Biochemist: Which surface of this GIY-YIG domain-containing protein from the Patescibacteria group does the nanobody cover?

Target: MYYVYIIKLSNNLLYTGRSDNLTRRMLEHNRGKVKATKNYRPIKLIYYEAFCVKLDTIRREKYLKTTQGKRMIKLMLKESIK

Starting nanobody: QVQLVESGGGLAQAGGSLRLSCAASGRPISTLRMAWFRQPPGKEREFVAAGNFGGGDLYYADSVKGRFTISRDNAKNTVYLQMNSLKPEDTAVYYCAADLWIGSVEPEEYDYWGQGTQVTVSS

Structure prediction before any mutation:
Amino acid sequence: MYYVYIIKLSNNLLYTGRSDNLTRRMLEHNRGKVKATKNYRPIKLIYYEAFCVKLDTIRREKYLKTTQGKRMIKLMLKESIK
Amino acid sequence: QVQLVESGGGLAQAGGSLRLSCAASGRPISTLRMAWFRQPPGKEREFVAAGNFGGGDLYYADSVKGRFTISRDNAKNTVYLQMNSLKPEDTAVYYCAADLWIGSVEPEEYDYWGQGTQVTVSS
Repeated sequence: MYYVYIIKLSNNLLYTGRSDNLTRRMLEHNRGKVKATKNYRPIKLIYYEAFCVKLDTIRREKYLKTTQGKRMIKLMLKESIK
Repeated sequence: QVQLVESGGGLAQAGGSLRLSCAASGRPISTLRMAWFRQPPGKEREFVAAGNFGGGDLYYADSVKGRFTISRDNAKNTVYLQMNSLKPEDTAVYYCAADLWIGSVEPEEYDYWGQGTQVTVSS
């Protein structure tokens, strides 16, 4: 399985990423091994989607990073991103 | 539901200073990526400065680095742009923008915008 995920950072900003091992990836974030998020620890996983095919995951991550995708996330996860 | 209102624009002489304010409502600025953009007359909107204020990351366009400073007052939910050593080429409508993701310098990545405030620098 391949994952696209959204994490909430310590300052409540959001980060969108991909991984084939969600548990390991969350540990990497919290251990400061991810440059983009190391200054905003601890992180909290708030959403993920799972795909059987990596290319579908790549396409989904790209969409979720667009203005349209982010607006969808804000509506869908309204309580989570408070 | 984030609303942004800029203020502090006006006329300045070359070499002078202005401080712009961006009052935010709907969400604490400590949970936002905040940025300043500007639109010079007859040109496209361009990046000026940005901050992720929970982690201390600040970013400046090369054309303003060393002259402009982005800062915040969390109690007033307000972001500032201190503009020193102003030049005629700094003349523009200045916009405050915000987003919920740790973002970039691209205006397309910001979902919330103010109406803008005019800054005019005479030679």

Structural biologist: A strand bearing L13, L14 and Y15, the loops around N11 and Y40, and a helix presenting K70 and K74. Numbering is sequential along each chain, without an antibody scheme. All structures and outcomes here are computed, so real binding may differ.

Biochemist: Binder R33 grazes target L13, while W101 in CDR3 packs against L14, Y15, K70, I73 and K74 and hydrogen-bonds to T16. Would ordering R33E+W101F give me a better binder?

Structural biologist: No, a worse one is predicted, with no reliable docking. Phenylalanine is smaller and lacks tryptophan's hydrogen-bond donor, but the charge reversal could also matter.

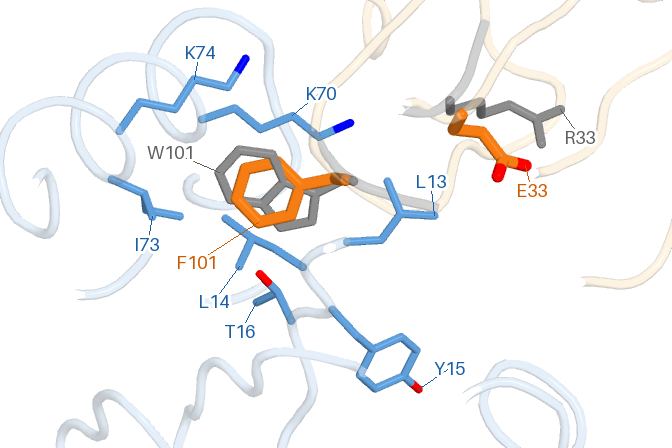
R33E+W101F near target L13, Y15 and K70, with old side chains gray, new ones orange and target residues blue. In every panel, a dashed line is a polar contact in that particular model; the text follows the consensus of the predictions, so the two can differ.

Biochemist: Binder I102 packs against target L9, L13, Y15 and A36 and pairs backbones with L14. With W101Q+I102M, would binding strengthen?

Structural biologist: No, it is expected to weaken greatly, leaving the pose uncertain. Replacing both neighbors probably disrupts a hydrophobic anchor.

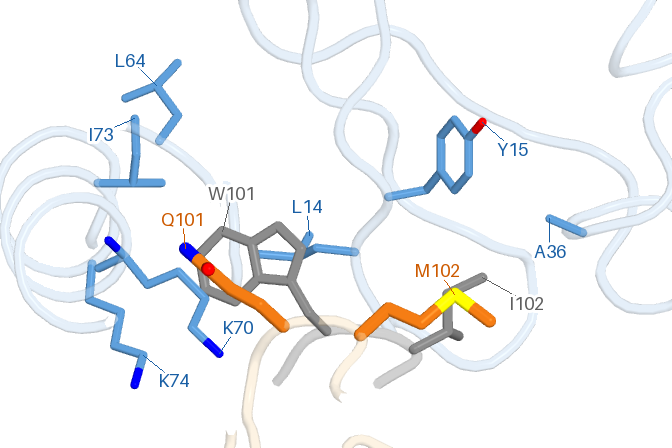
W101Q+I102M laid onto the earlier pose, near target L14, Y15 and I73.

Biochemist: What's the verdict on D99S, at a CDR3 aspartate salt-bridged to target K70 and K74?

Structural biologist: Indifferent: no real predicted change. Serine only brushes L13 and K70, so those bridges apparently add little net benefit.

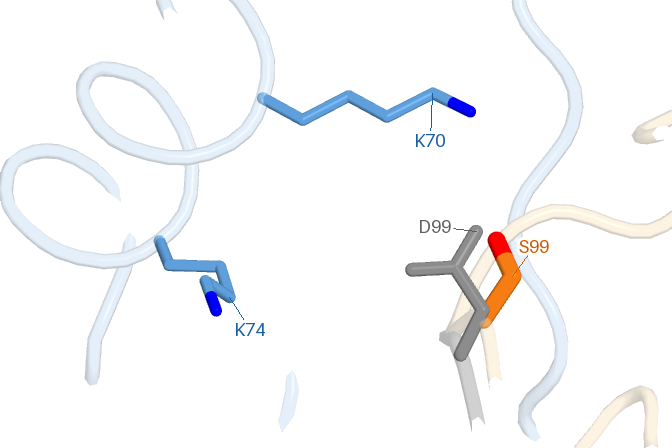
D99S beside target K70 and K74.

Biochemist: In CDR1, R27 hydrogen-bonds to the target's I81 backbone; in CDR2, D57 hydrogen-bonds to Y40. Is R27Q+D57Y worth ordering?

Structural biologist: No, the prediction is far worse, without a dependable pose. Tyrosine might crowd Y40, but neither mutation is isolated.

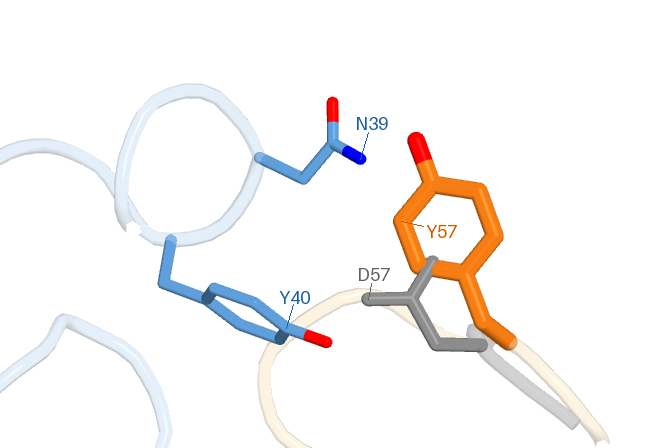
D57Y laid onto the earlier pose, near target N39 and Y40.

Biochemist: Binder L32 skims target L13; N52 in CDR2 packs against L13 and Y40, hydrogen-bonding to the latter. Would L32Y+N52L tighten binding?

Structural biologist: No, predicted binding weakens. Y32 still only skims L13, and L52 retains just the Y40 packing. Either side chain could fit poorly.

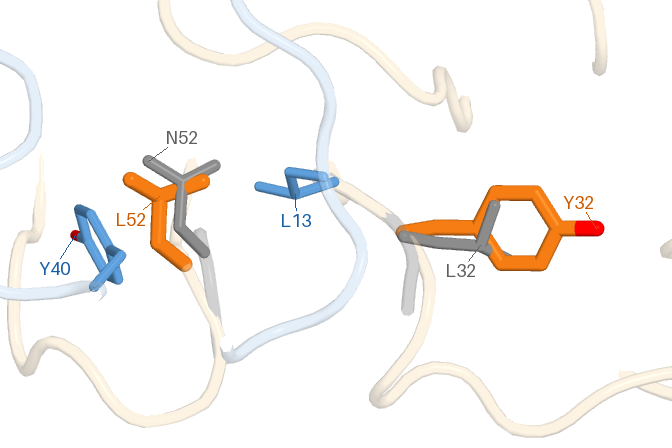
L32Y+N52L beside target L13 and Y40.

Biochemist: D111 in CDR3 forms a salt bridge with target K74. How does D111L fare?

Structural biologist: Favorably: much stronger predicted binding makes it the current lead. Leucine packs against K70 and K74, while binder E108 and Y110 gain backbone hydrogen bonds to T67. Lysine has a long hydrocarbon stem, and covering it plausibly pays better than pairing with its water-exposed charge.

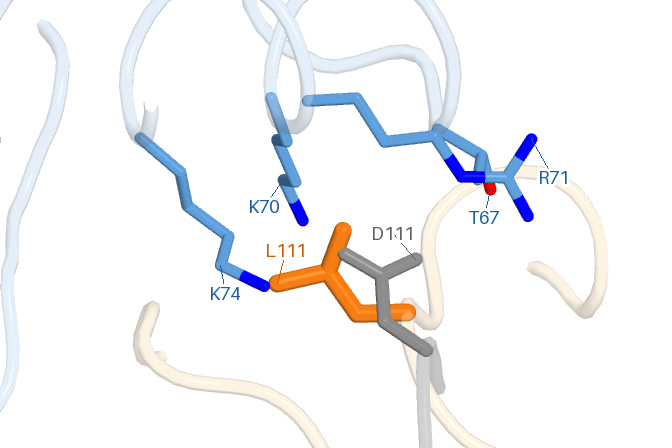
D111L among target T67, K70, R71 and K74.

Biochemist: Here binder D99 bridges to target K70, and Y112 hydrogen-bonds to K74. Would D99S+Y112K give me a better binder?

Structural biologist: No, a much worse one is expected. S99 makes glancing contacts, K112 has no stable partner, and the new T67 bonds disappear. D99S was harmless earlier, so I suspect Y112K, which brings positive charge toward a positive helix.

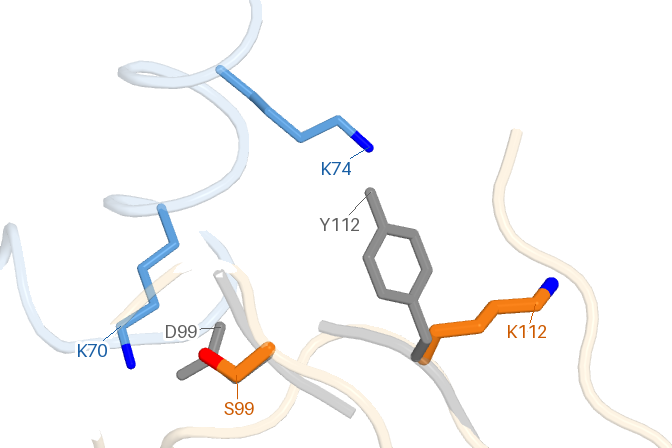
D99S+Y112K near target K70 and K74.

Biochemist: Binder W101 still touches target L14, Y15, T16, K70 and I73. Would W101Q alone strengthen binding?

Structural biologist: No, predicted binding falls sharply, and no trustworthy pose emerges. This isolates the tryptophan, whose broad ring probably spans strand and helix as glutamine cannot.

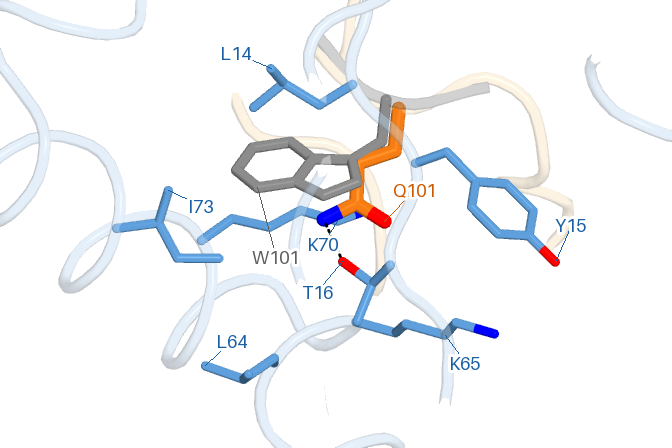
W101Q near target L14, Y15, T16 and I73.

Biochemist: Binder N52 retains its L13 and Y40 contacts; E109 rests against target K65, its backbone bonded to K70. Your verdict on N52I+E109T?

Structural biologist: Essentially no predicted change. Isoleucine packs against L13 and Y40, and threonine preserves the backbone bond, which may explain the tolerance.

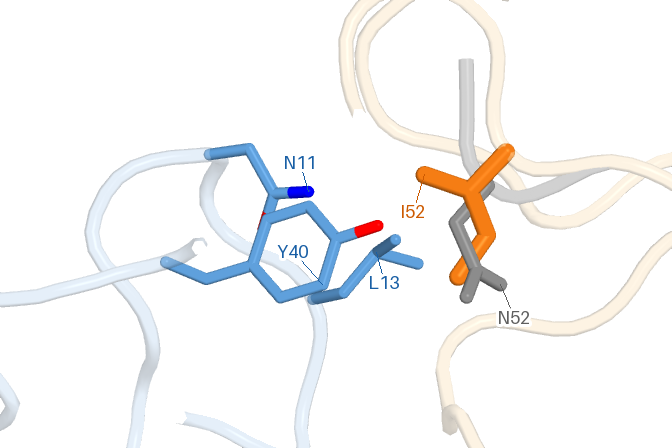
N52I beside target N11, L13 and Y40.

Biochemist: In CDR1, I29 has no lasting target contact, and T31 grazes N11 and L13. Should I order I29V+T31S?

Structural biologist: Yes, it is predicted to bind better and becomes the current lead. V29 stays out of contact, while S31 hydrogen-bonds to the target's N11 backbone. Binder R27 gains a bond to the N12 backbone, and S104 to K70. Smaller side chains may let the loop settle, though I cannot credit either alone.

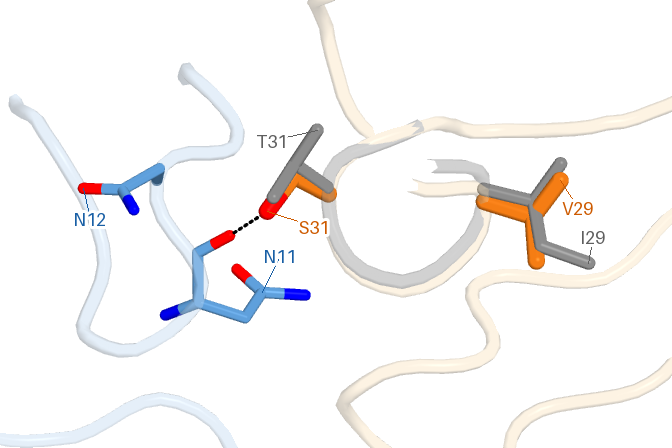
I29V+T31S near target N11 and N12.

Biochemist: E108 in CDR3 now only brushes target T66 and T67. Would E108H make binding stronger?

Structural biologist: No, it is expected to stay about level. H108 bonds to T67 backbone to backbone, which needs no particular side chain.

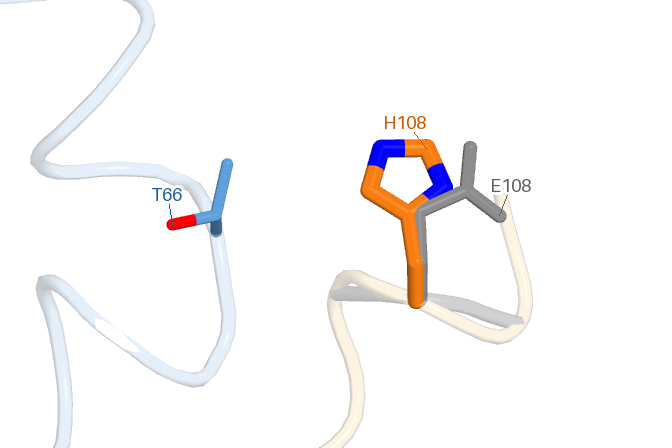
E108H beside target T66.

Biochemist: Binder S30 lightly touches target N11, as R33 does L13. What's the call on S30Y+R33W?

Structural biologist: Favorable: stronger predicted binding, so this is now the current lead. Y30's backbone hydrogen-bonds to N11, and W33 grazes L13 and Y40. Binder N52 switches its hydrogen bond from Y40 to N11, and G55's backbone bonds to N39. Neither ring packs extensively, so the benefit may come from loop positioning.

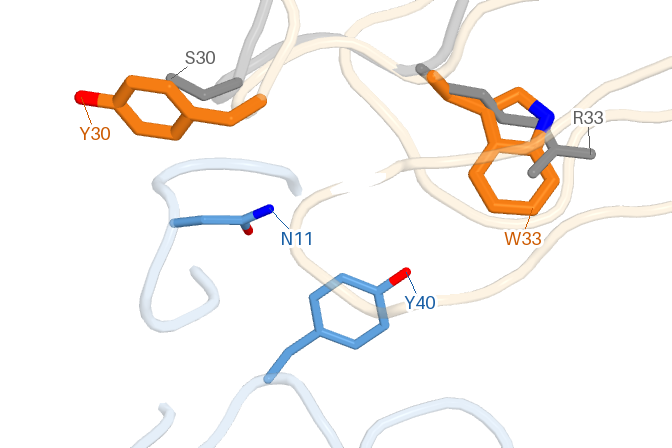
S30Y+R33W near target N11 and Y40.

Biochemist: With binder R27 bonded to the target's N12 backbone, would ordering R27H be an upgrade?

Structural biologist: No, the prediction is for an equivalent binder. Histidine finds no regular partner, suggesting the arginine's bond is dispensable.

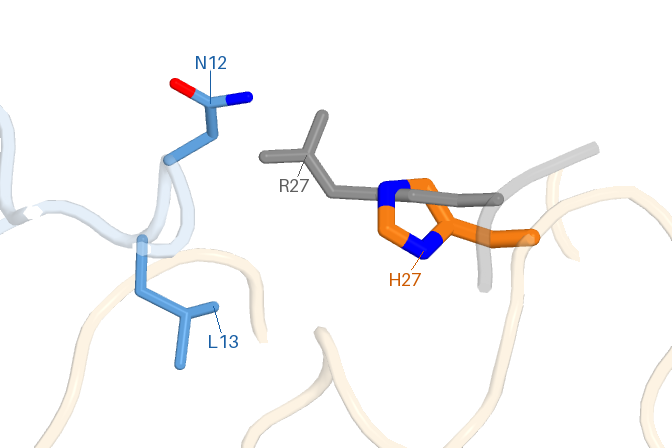
R27H near target N12 and L13.

Biochemist: Binder I102 now packs against target L9, L13, Y15 and Y40. If the current lead carried R27S+I102D, also replacing that arginine, would binding strengthen?

Structural biologist: No, it is predicted to weaken. S27 makes no sustained contact; D102 keeps the L14 backbone pairing but loses Y15 and Y40. Since R27H was tolerated, the likelier cause is a carboxylate in a hydrophobic patch.

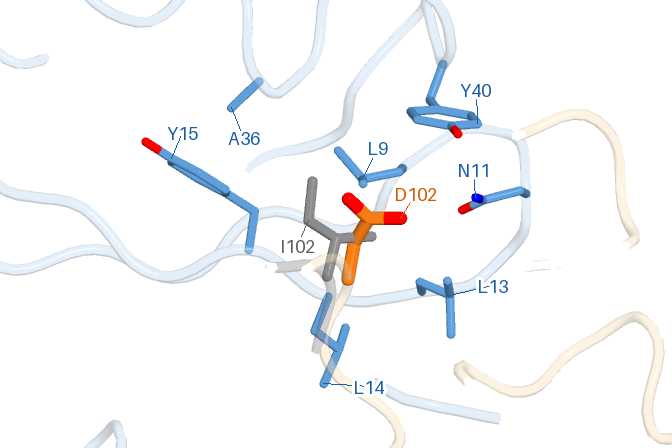
I102D among target L9, L13, Y15 and Y40.

Biochemist: And the verdict on L32N, where the binder's leucine hardly reaches target L13?

Structural biologist: Strongly unfavorable in the prediction. Asparagine packs against L13 and bonds to the N11 backbone, while binder R27, Y30 and S31 lose their hydrogen bonds. The contacts alone don't explain so large a drop; leucine may support CDR1's shape.

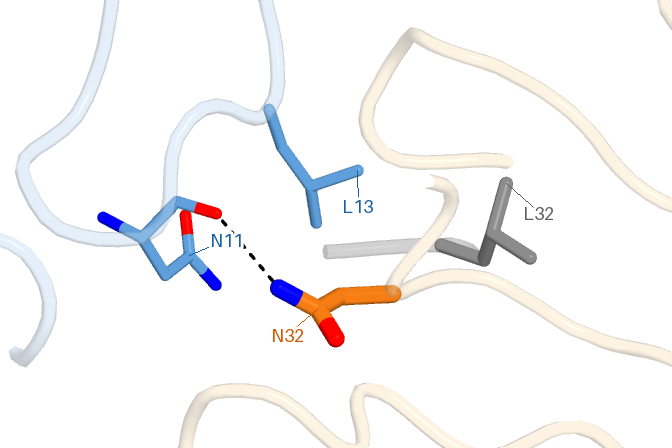
L32N beside target N11 and L13.

Biochemist: Binder N52 now hydrogen-bonds to target N11 and packs against L13. Would N52W buy me a better binder?

Structural biologist: No, a comparable one is expected. Tryptophan packs against N11, L13 and Y40, perhaps offsetting the loss of those same CDR1 hydrogen bonds.

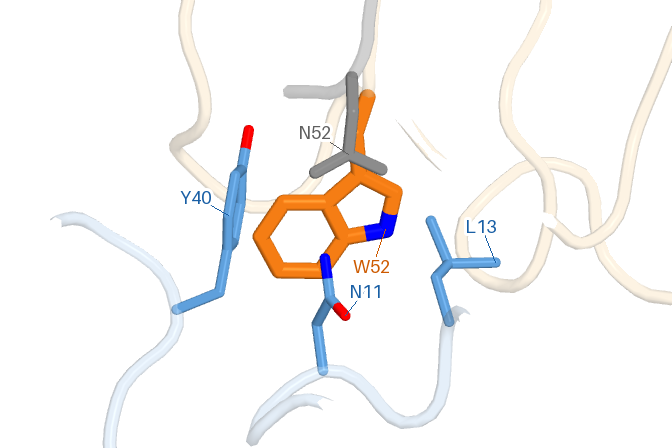
N52W beside target N11, L13 and Y40.

Biochemist: Binder S31 bonds to the target's N11 backbone, and L111 packs against T67, K70 and K74. Would S31T+L111D strengthen binding?

Structural biologist: No, predicted binding weakens greatly. T31 only brushes N11 and L13, while D111 forms salt bridges with R71 and K74. Both reversions may contribute, but the earlier D111L result points to the lost leucine packing.

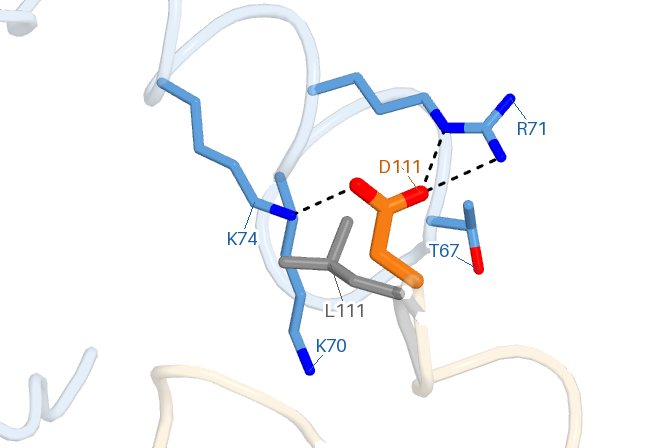
L111D among target T67, K70, R71 and K74.

Biochemist: Which design comes out best overall?

Structural biologist: The one carrying I29V+S30Y+T31S+R33W+D111L, predicted to bind far better than the start, with a confidently modelled interface.

Final nanobody: QVQLVESGGGLAQAGGSLRLSCAASGRPVYSLWMAWFRQPPGKEREFVAAGNFGGGDLYYADSVKGRFTISRDNAKNTVYLQMNSLKPEDTAVYYCAADLWIGSVEPEEYLYWGQGTQVTVSS

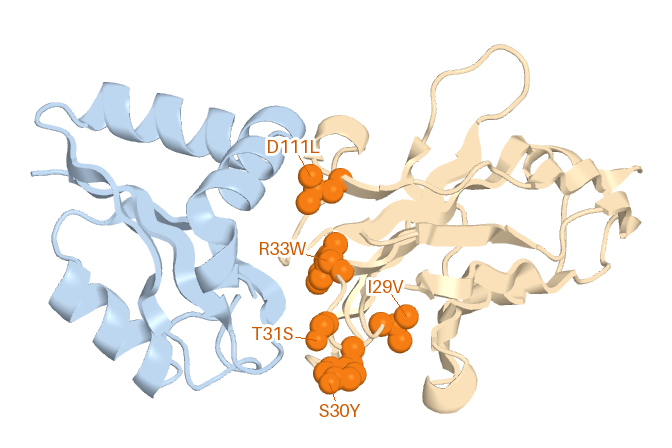
The final complex, target pale blue and binder pale orange, with side chains that differ from the start as orange spheres.

Biochemist: So what does this target want from a binder?

Structural biologist: The predictions favor a hydrophobic CDR3: tryptophan at 101 between strand and helix, isoleucine at 102 against target L9, L13 and Y15, and leucine at 111 across the lysine stems, with the backbone at 100 and 102 pairing with L14. In CDR1, they favor keeping L32, with V29 plus S31 and Y30 plus W33 supported only as pairs. Binder positions 27, 52, 99, 108 and 109 tolerate some substitutions.

They disfavor glutamine at 101, asparagine at 32 and aspartate at 111 and, less certainly, aspartate at 102, lysine at 112 and tyrosine at 57. On this positively charged helix, nonpolar packing appears more valuable than adding salt bridges.